# Sequential substitutions in a nanobody against a Bacillota thioredoxin-like fold protein

The target was a thioredoxin-like fold domain-containing protein from Bacillota, possibly one domain of a longer protein.

Target sequence: MSEFASAFNLISAVAAEEAINTQEKVILFVGRPTCPYCQRFEPKLTTVVKANNLTVDYLHSEDFSQFENIQAFRDKYGIKTVPGLLVAENGQVRVVCDSSLSEEEILDFIG

Starting nanobody sequence: QVKLEESGGGLVQAGGSLRLSCAASGSISSISEIGWFRQAPGKEREFVADINLKDGKTYYADSVKGRFTIYRDNYKNTVYLQMNSLKPEDTAVYYCNAAGKSPEYEYWGQGTQVTVSS

In silico complex, binder last:
Amino acid sequence: MSEFASAFNLISAVAAEEAINTQEKVILFVGRPTCPYCQRFEPKLTTVVKANNLTVDYLHSEDFSQFENIQAFRDKYGIKTVPGLLVAENGQVRVVCDSSLSEEEILDFIG
Amino acid sequence: QVKLEESGGGLVQAGGSLRLSCAASGSISSISEIGWFRQAPGKEREFVADINLKDGKTYYADSVKGRFTIYRDNYKNTVYLQMNSLKPEDTAVYYCNAAGKSPEYEYWGQGTQVTVSS
């Protein structure tokens, strides 16, 4: 199995939706190990997560068993490209799809 | 507009070393990262190494950690990839990539061939 996103909690699209609706704060990475831009982004996010003791969930964008659920989830929250970083907090959801963010910019986005 | 020019590729035996160069010119103030990707025949392009120009931090694919080093010339807009302990599986066309704040501000070089024999 890939070491990609090994620091994050793999989650289904259904469980991610439930987390957004029930938890105070959700940090979600959407991506796949075969995407070059995800490969660029993941190490930066991992460093931020470990340095700040954050919990981040990971939605594998090409999990065939969930294809329709993943597409519906991405459409709902405007996750047009991967890598996607979603933060749900205080009833608000924000998303950025930018593999070139620095660690500082990632942390600022997370809040 | 940014232009990227790669150099330094070639043929080398396993265990050998090469240094790739990526010279950036043009509207370079808009660029936040420069890095290297590679593509072997019949495979998807894959990430190799990256350097963030704002904080100087570097990032590597697991397959190259400890063997490759990316670094920047402080006085030039040139990024280098030092490749040591090369293996036949490192054989690929290596592409320099520059990226800005928005995905639409992404630039690619033409590529340089690296071939690692036996």

All structures and outcomes below were computed, not measured: they are in silico predictions of binding, based on how favorably a model rated each interface, and whether any of these designs really binds is unknown. Each variant was built on the parent, the best design up to that point.

1. The first variant carried E106→D in CDR3. In the parent, the binder's E106 hydrogen-bonded to the target's Y37 and rested against it. Binding to the target was predicted to stay put, and the parent was retained. D106 kept both the hydrogen bond and the contact with Y37. The two side chains carry the same charge and differ only in length, which probably explains why little changed.

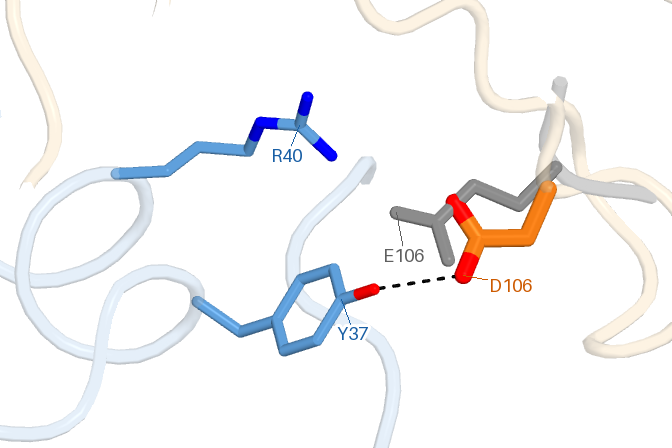
Close-up of E106→D, with the old side chain in gray, the new one in orange and the target's Y37 and R40 in blue. Only one of the repeated predictions is pictured each time, with dashes for its possible hydrogen bonds; only those that persist from model to model count as bonds in the text.

2. This variant combined S32→D in CDR1, Y59→F in CDR2 and G100→I in CDR3. S32 made only slight contact with the target's S100. Y59 lay against P43, K44 and E103 and hydrogen-bonded to E103, while the backbone of the binder's G100 hydrogen-bonded to the target's S100. The triple variant was predicted to be less able to bind the target, and the parent was retained. The model gave no reliable placement for the new side chains, so their contacts are unknown. Phenylalanine lacks the hydroxyl group of tyrosine and could not replace its hydrogen bond to E103, which may have contributed, but the three substitutions were not separated.

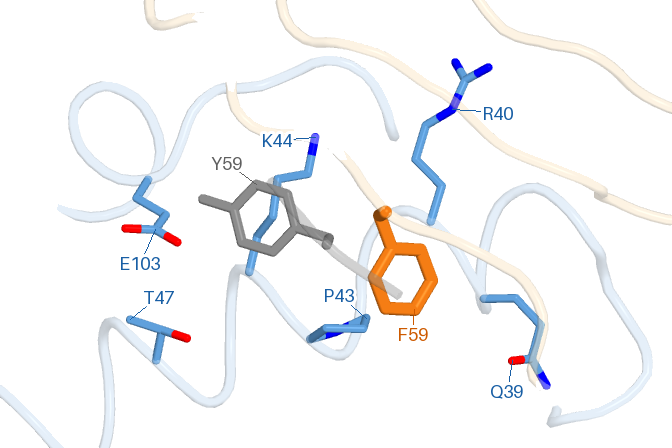
Close-up of Y59→F, with the target's Q39, R40, P43, K44, T47 and E103.

3. The next variant joined S32→E in CDR1 to G100→D and P103→L in CDR3. S32 and G100 had the contacts with the target's S100 described above, and P103 brushed against C97. The combination was predicted to compromise affinity for the target, and the parent was retained. Here too the modelled pose was too uncertain to show what the new residues touched. Glycine had been replaced by a larger, charged residue where the chain ran close to the target, a possible cause, though the effect cannot be assigned to any one substitution.

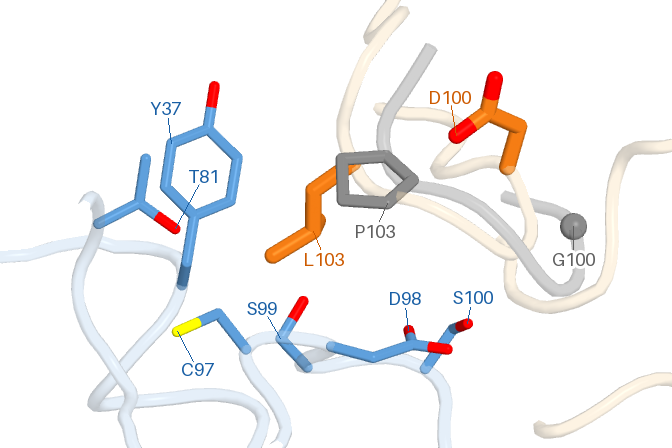
Close-up of G100→D and P103→L, with the target's Y37, T81, C97, D98, S99 and S100.

4. A single substitution followed, D50→Y in CDR2. The binder's D50 formed a salt bridge with the target's R40. With Y50 in place, the binder was expected to grip the target more loosely than the parent did, and the parent was retained. No dependable position was obtained for the tyrosine. It is uncharged and could not have replaced the salt bridge to R40, which is the likeliest reason for the loss.

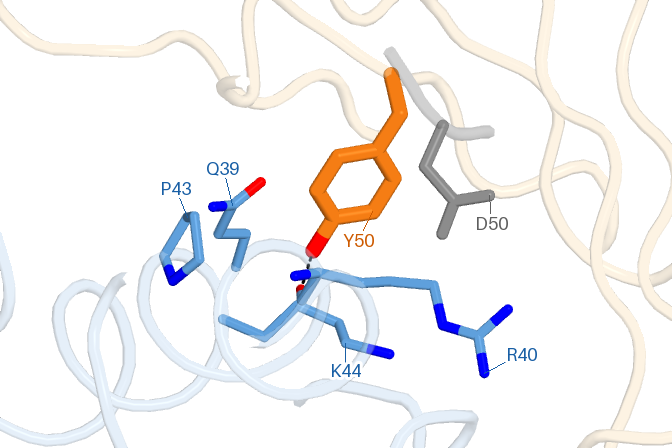
Close-up of D50→Y, with the target's Q39, R40, P43 and K44.

5. Four substitutions were made together: E33→W in CDR1, D50→T and Y59→Q in CDR2, and A99→Q in CDR3. E33 paired with both R40 and K44 through salt bridges and lay against S100. D50 paired with R40, Y59 contacted P43, K44 and E103, and A99 lightly touched R40 and S100. Introduced together, these changes were predicted to impair binding to the target, and the parent was retained. The model could not place the variant with confidence. Two acids facing a basic patch had been replaced by neutral residues, so lost charge pairing probably contributed, but the individual effects remain unresolved.

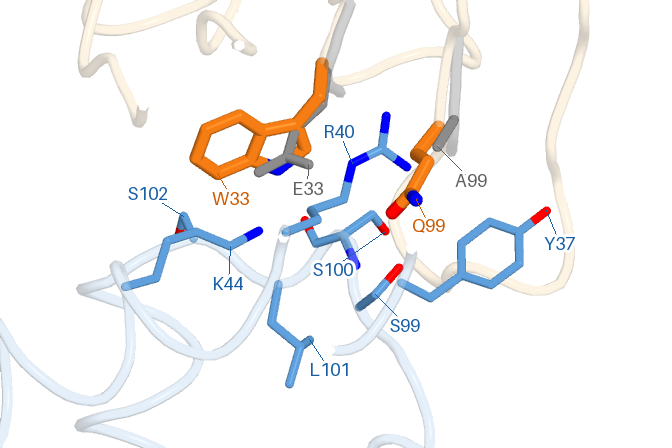
Close-up of E33→W and A99→Q, the variant laid onto the parent's pose, with the target's Y37, R40, K44, S99, S100, L101 and S102.

6. Position 59 was then changed alone, Y59→E. The tyrosine still lay against P43, K44 and E103 and hydrogen-bonded to E103. The model estimated that the substitution diminished binding, and the parent was retained. The glutamate's own contacts could not be read from an uncertain pose. Replacing an aromatic residue with an acid beside the target's acidic E103 probably cost contact area and introduced repulsion.

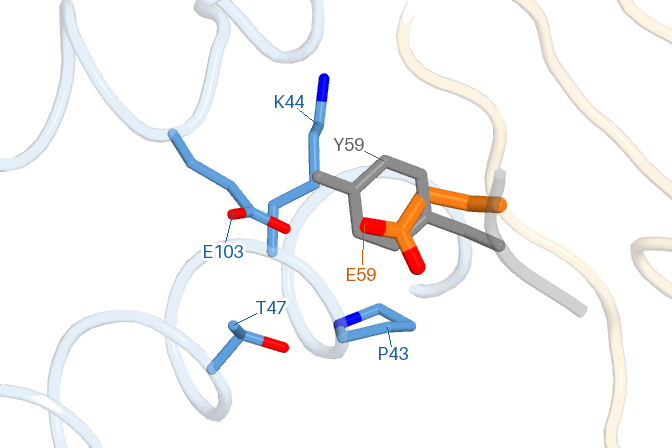
Close-up of Y59→E, with the target's P43, K44, T47 and E103.

7. This variant carried S32→V in CDR1, N52→D in CDR2 and K101→R in CDR3. S32 grazed S100, N52 rested against S102, and K101 had slight contact with D98, S100 and E105. Binding to the target was predicted to go up, and the variant became the new parent. R101 formed salt bridges with D98 and E105 and hydrogen-bonded to the backbone of S100, while V32 and D52 made only light contact with S100 and S102. E33 gained contact with R40 and a hydrogen bond to S100. Three contacts were lost: the D50 salt bridge to R40, the K54 salt bridge to E105 and the backbone hydrogen bond from the binder's G100. Arginine's greater capacity for hydrogen bonding may explain the new contacts at 101, but no single substitution can be credited with the gain.

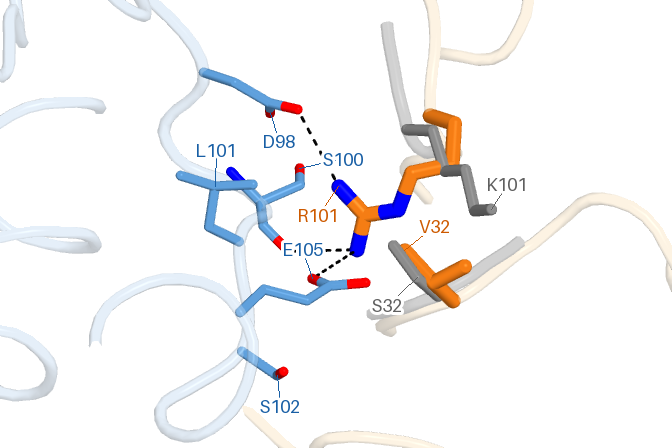
Close-up of S32→V and K101→R, with the target's D98, S100, L101, S102 and E105.

8. E104→D, in CDR3, was tested alone. The parent's E104 had no steady contact with the target. The variant was predicted to be far less able to bind the target, and the parent was retained. Its pose was not reliable enough to assign contacts to D104. The charge was unchanged and the side chain only slightly shorter, so the contacts offer no explanation for so large a drop.

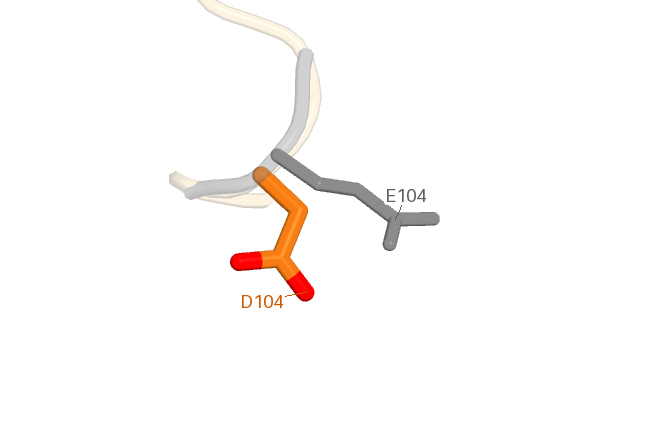
Close-up of E104→D, the variant laid onto the parent's pose, with no target residue close enough to be drawn.

9. The next variant combined D52→T and Y59→P in CDR2 with R101→K in CDR3. D52 touched S102 lightly, Y59 lay against K44 and E103 with a hydrogen bond to E103, and R101 held its salt bridges to D98 and E105 and its hydrogen bond to the backbone of S100. The three changes were predicted to compromise affinity severely, and the parent was retained. No trustworthy arrangement emerged for the new residues. Proline is neither aromatic nor able to replace the tyrosine's hydrogen bond, a plausible part of the loss, although the substitutions were not tested apart.

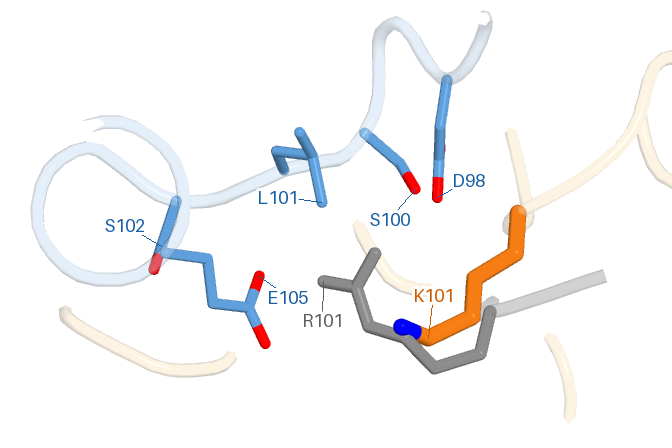
Close-up of R101→K, with the target's D98, S100, L101, S102 and E105.

10. D52→S, in CDR2, was made alone. D52 had only a slight contact with S102. The variant was predicted to grip the target more loosely than the parent, which was retained. S52 made no steady contact. K54 regained a salt bridge with E105, but E33 lost its contact and salt bridge with R40 and its hydrogen bond to S100. Removing a negative charge near a basic part of the target may have weakened the interface indirectly, since D52 itself touched little.

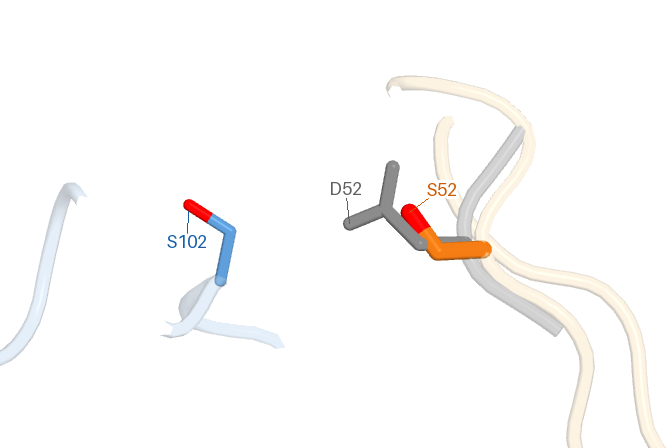
Close-up of D52→S, with the target's S102.

11. K54→R, also in CDR2, was the only change in this variant. In the parent, K54 had no steady contact with the target. The substitution was predicted to improve binding, and the variant became the new parent. R54 formed a salt bridge with E105, hydrogen-bonded to the backbone of S100 and lay against S102, although it also came near the like-charged K44. Arginine kept the positive charge of lysine and offered more hydrogen-bonding capacity, which probably suited this acidic and polar stretch.

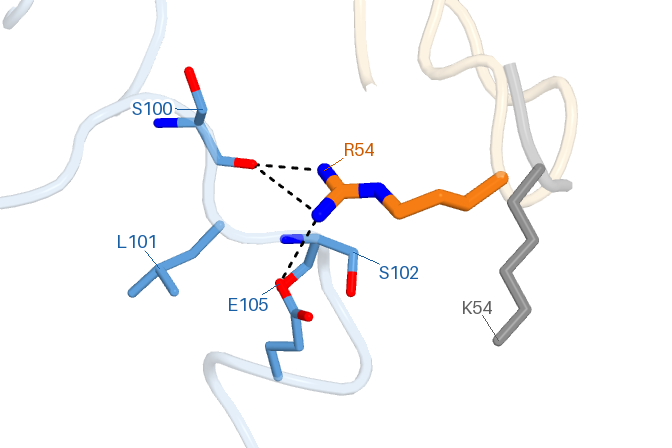
Close-up of K54→R, with the target's S100, L101, S102 and E105.

12. Position 52 was changed again, this time D52→N. The aspartate still made only slight contact with S102. The model estimated that the substitution greatly diminished binding, and the parent was retained. N52 kept the same light touch on S102, but E33 lost its contact with R40 and its hydrogen bond to S100, and R54 was no longer close to K44. Asparagine is close to aspartate in size but uncharged, so the missing negative charge is the likeliest cause.

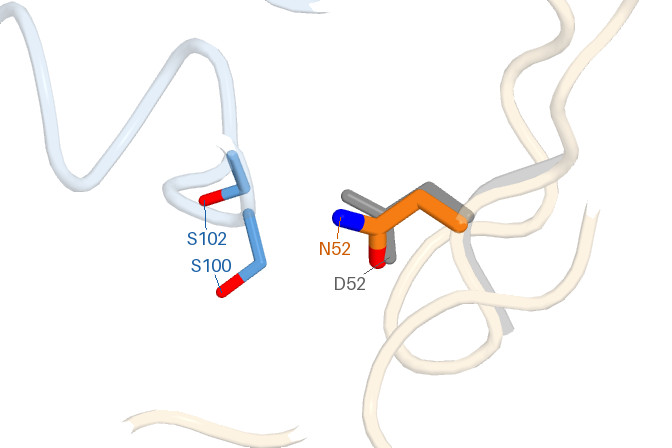
Close-up of D52→N, with the target's S100 and S102.

13. This variant carried S30→I in CDR1 with G100→S and E106→D in CDR3. S30 had no steady contact, the binder's G100 lightly touched the target's S100, and E106 hydrogen-bonded to Y37 and rested against it. Binding to the target was predicted to go up, and the variant became the new parent. D106 stayed against Y37 and exchanged the hydrogen bond for a salt bridge with R40. I30 made no steady contact, the binder's S100 kept the light touch of the glycine, and E104 came near the like-charged D98. The new charge pair at 106 may have helped, but E106→D alone had made no difference in the starting design, and the three changes were not separated.

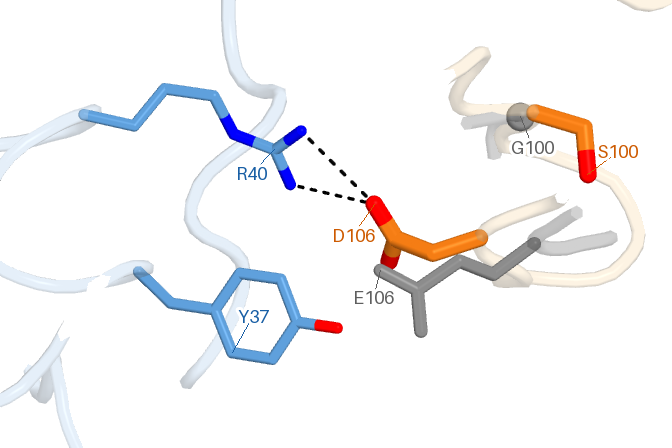
Close-up of G100→S and E106→D, with the target's Y37 and R40.

14. Four substitutions were combined: E33→D in CDR1, D52→Y and R54→I in CDR2, and D106→Y in CDR3. E33 paired with K44 and lay against R40 and S100, while D52 grazed S102. R54 paired with E105, contacted S102 and hydrogen-bonded to the backbone of S100, and D106 paired with R40 and rested against Y37. The variant was predicted to be far less able to bind the target, and the parent was retained. The new contacts could not be determined from its uncertain pose. Three charged residues had become neutral, so lost salt bridges probably contributed, with no way to apportion the effect.

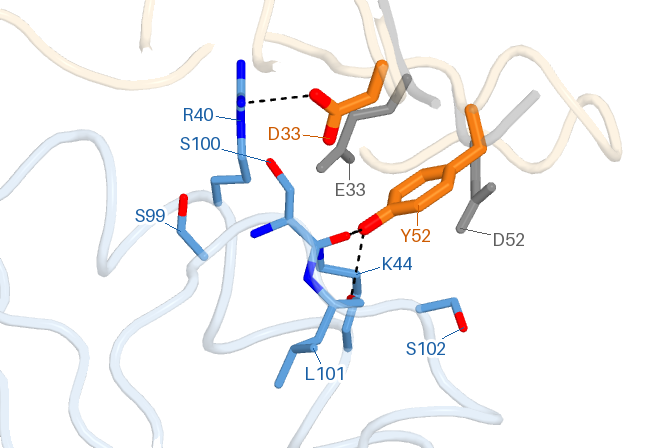
Close-up of E33→D and D52→Y, with the target's R40, K44, S99, S100, L101 and S102.

15. The next four changes were I34→M in CDR1, D50→G in CDR2, and E104→R and Y105→D in CDR3. I34 and Y105 had no steady contact with the target. D50 lay against R40 but no longer formed a salt bridge with it, and E104 sat against the like-charged D98. Together the substitutions were predicted to boost affinity for the target, and the variant became the new parent. R104 formed a salt bridge with D98 and a hydrogen bond to S100, despite lying near the like-charged R40. R101 gained hydrogen bonds to S100, E33 lost its contact with that residue, and R54 moved out of range of K44. M34, G50 and D105 made no steady contact. Replacing repulsion at D98 with attraction is a likely reason for the gain, though the other three changes may have contributed.

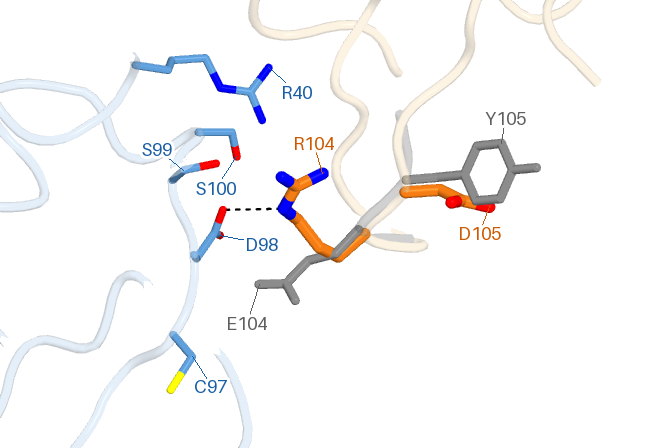
Close-up of E104→R and Y105→D, with the target's R40, C97, D98, S99 and S100.

16. The last variant combined R54→Y and D55→Q in CDR2 with R104→H in CDR3. R54 held its salt bridge with E105, its contact with S102 and its hydrogen bond to the backbone of S100. D55 touched S102 lightly, and R104 paired with D98 and hydrogen-bonded to S100. With these changes, the binder was expected to grip the target far more loosely than the parent, which was retained. Y54 made no steady contact, Q55 only brushed the target's E104, and H104 kept a hydrogen bond and contact with D98 but lost the salt bridge and the link to S100. The loss of positive charge at 54 probably contributed, but the three changes were not separated.

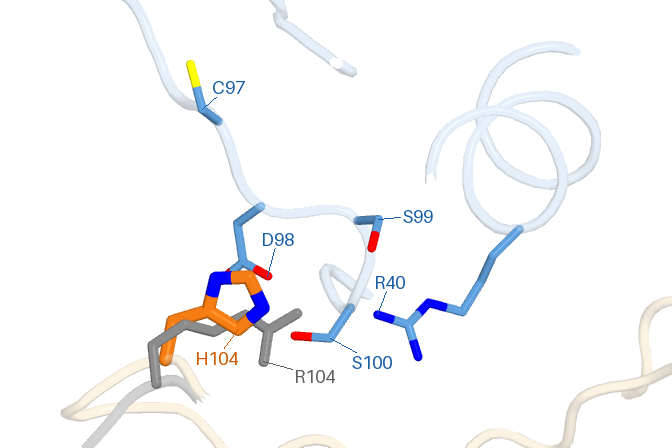
Close-up of R104→H, with the target's R40, C97, D98, S99 and S100.

The best design overall was the variant from trial 15, which was predicted to bind far better than the starting nanobody.

Final nanobody sequence: QVKLEESGGGLVQAGGSLRLSCAASGSISIIVEMGWFRQAPGKEREFVAGIDLRDGKTYYADSVKGRFTIYRDNYKNTVYLQMNSLKPEDTAVYYCNAASRSPRDDYWGQGTQVTVSS

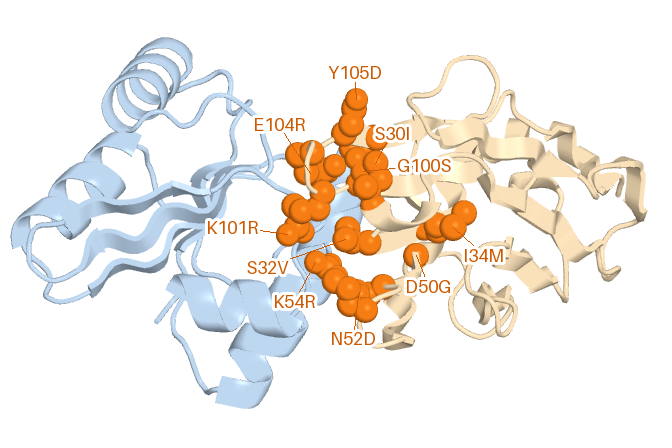
The whole final complex, with the target in pale blue, the binder in pale orange and the side chains that differ from the start shown as orange spheres.

**What this target wants from a binder**

The predictions favored a binder whose charges complement two neighboring regions of the target: a basic patch at R40 and K44, and an acidic and polar stretch running from D98 through the serines to E103 and E105.

Against the acidic stretch, the predictions favored arginine. The clearest evidence is at position 54, where lysine to arginine improved predicted binding on its own; isoleucine and tyrosine there appeared only in combinations that fared much worse. Arginine at 101 and 104 also made salt bridges in improved designs, but always alongside other changes. Position 104 calls for caution, because shortening its earlier glutamate to aspartate was highly unfavorable for no visible reason.

Facing the basic patch, acids were favored at 33 and 106. Glutamate at 33 was replaced only in combinations, all of them predicted to be worse. Aspartate and glutamate were equivalent at 106 in the starting design. Position 52 favored aspartate: serine and asparagine each weakened predicted binding when tested alone, even though the aspartate barely met the target. Position 50 depended on context, since tyrosine was harmful while its aspartate paired with R40, yet glycine was tolerated in an improved combination after that pairing had gone.

Tyrosine was the favored residue at 59, beside K44 and E103. Glutamate was worse there on its own, and phenylalanine, glutamine and proline all appeared in weaker combinations. F37, F47, K57, N97 and W108 also contributed contacts in the final model, but they were never varied, so their importance is inferred from the contacts alone.

The predictions advise against removing charge at 52 or 54, placing an acid at 59, and, more tentatively, putting bulky or charged residues at 100, where only serine appeared in an improved design.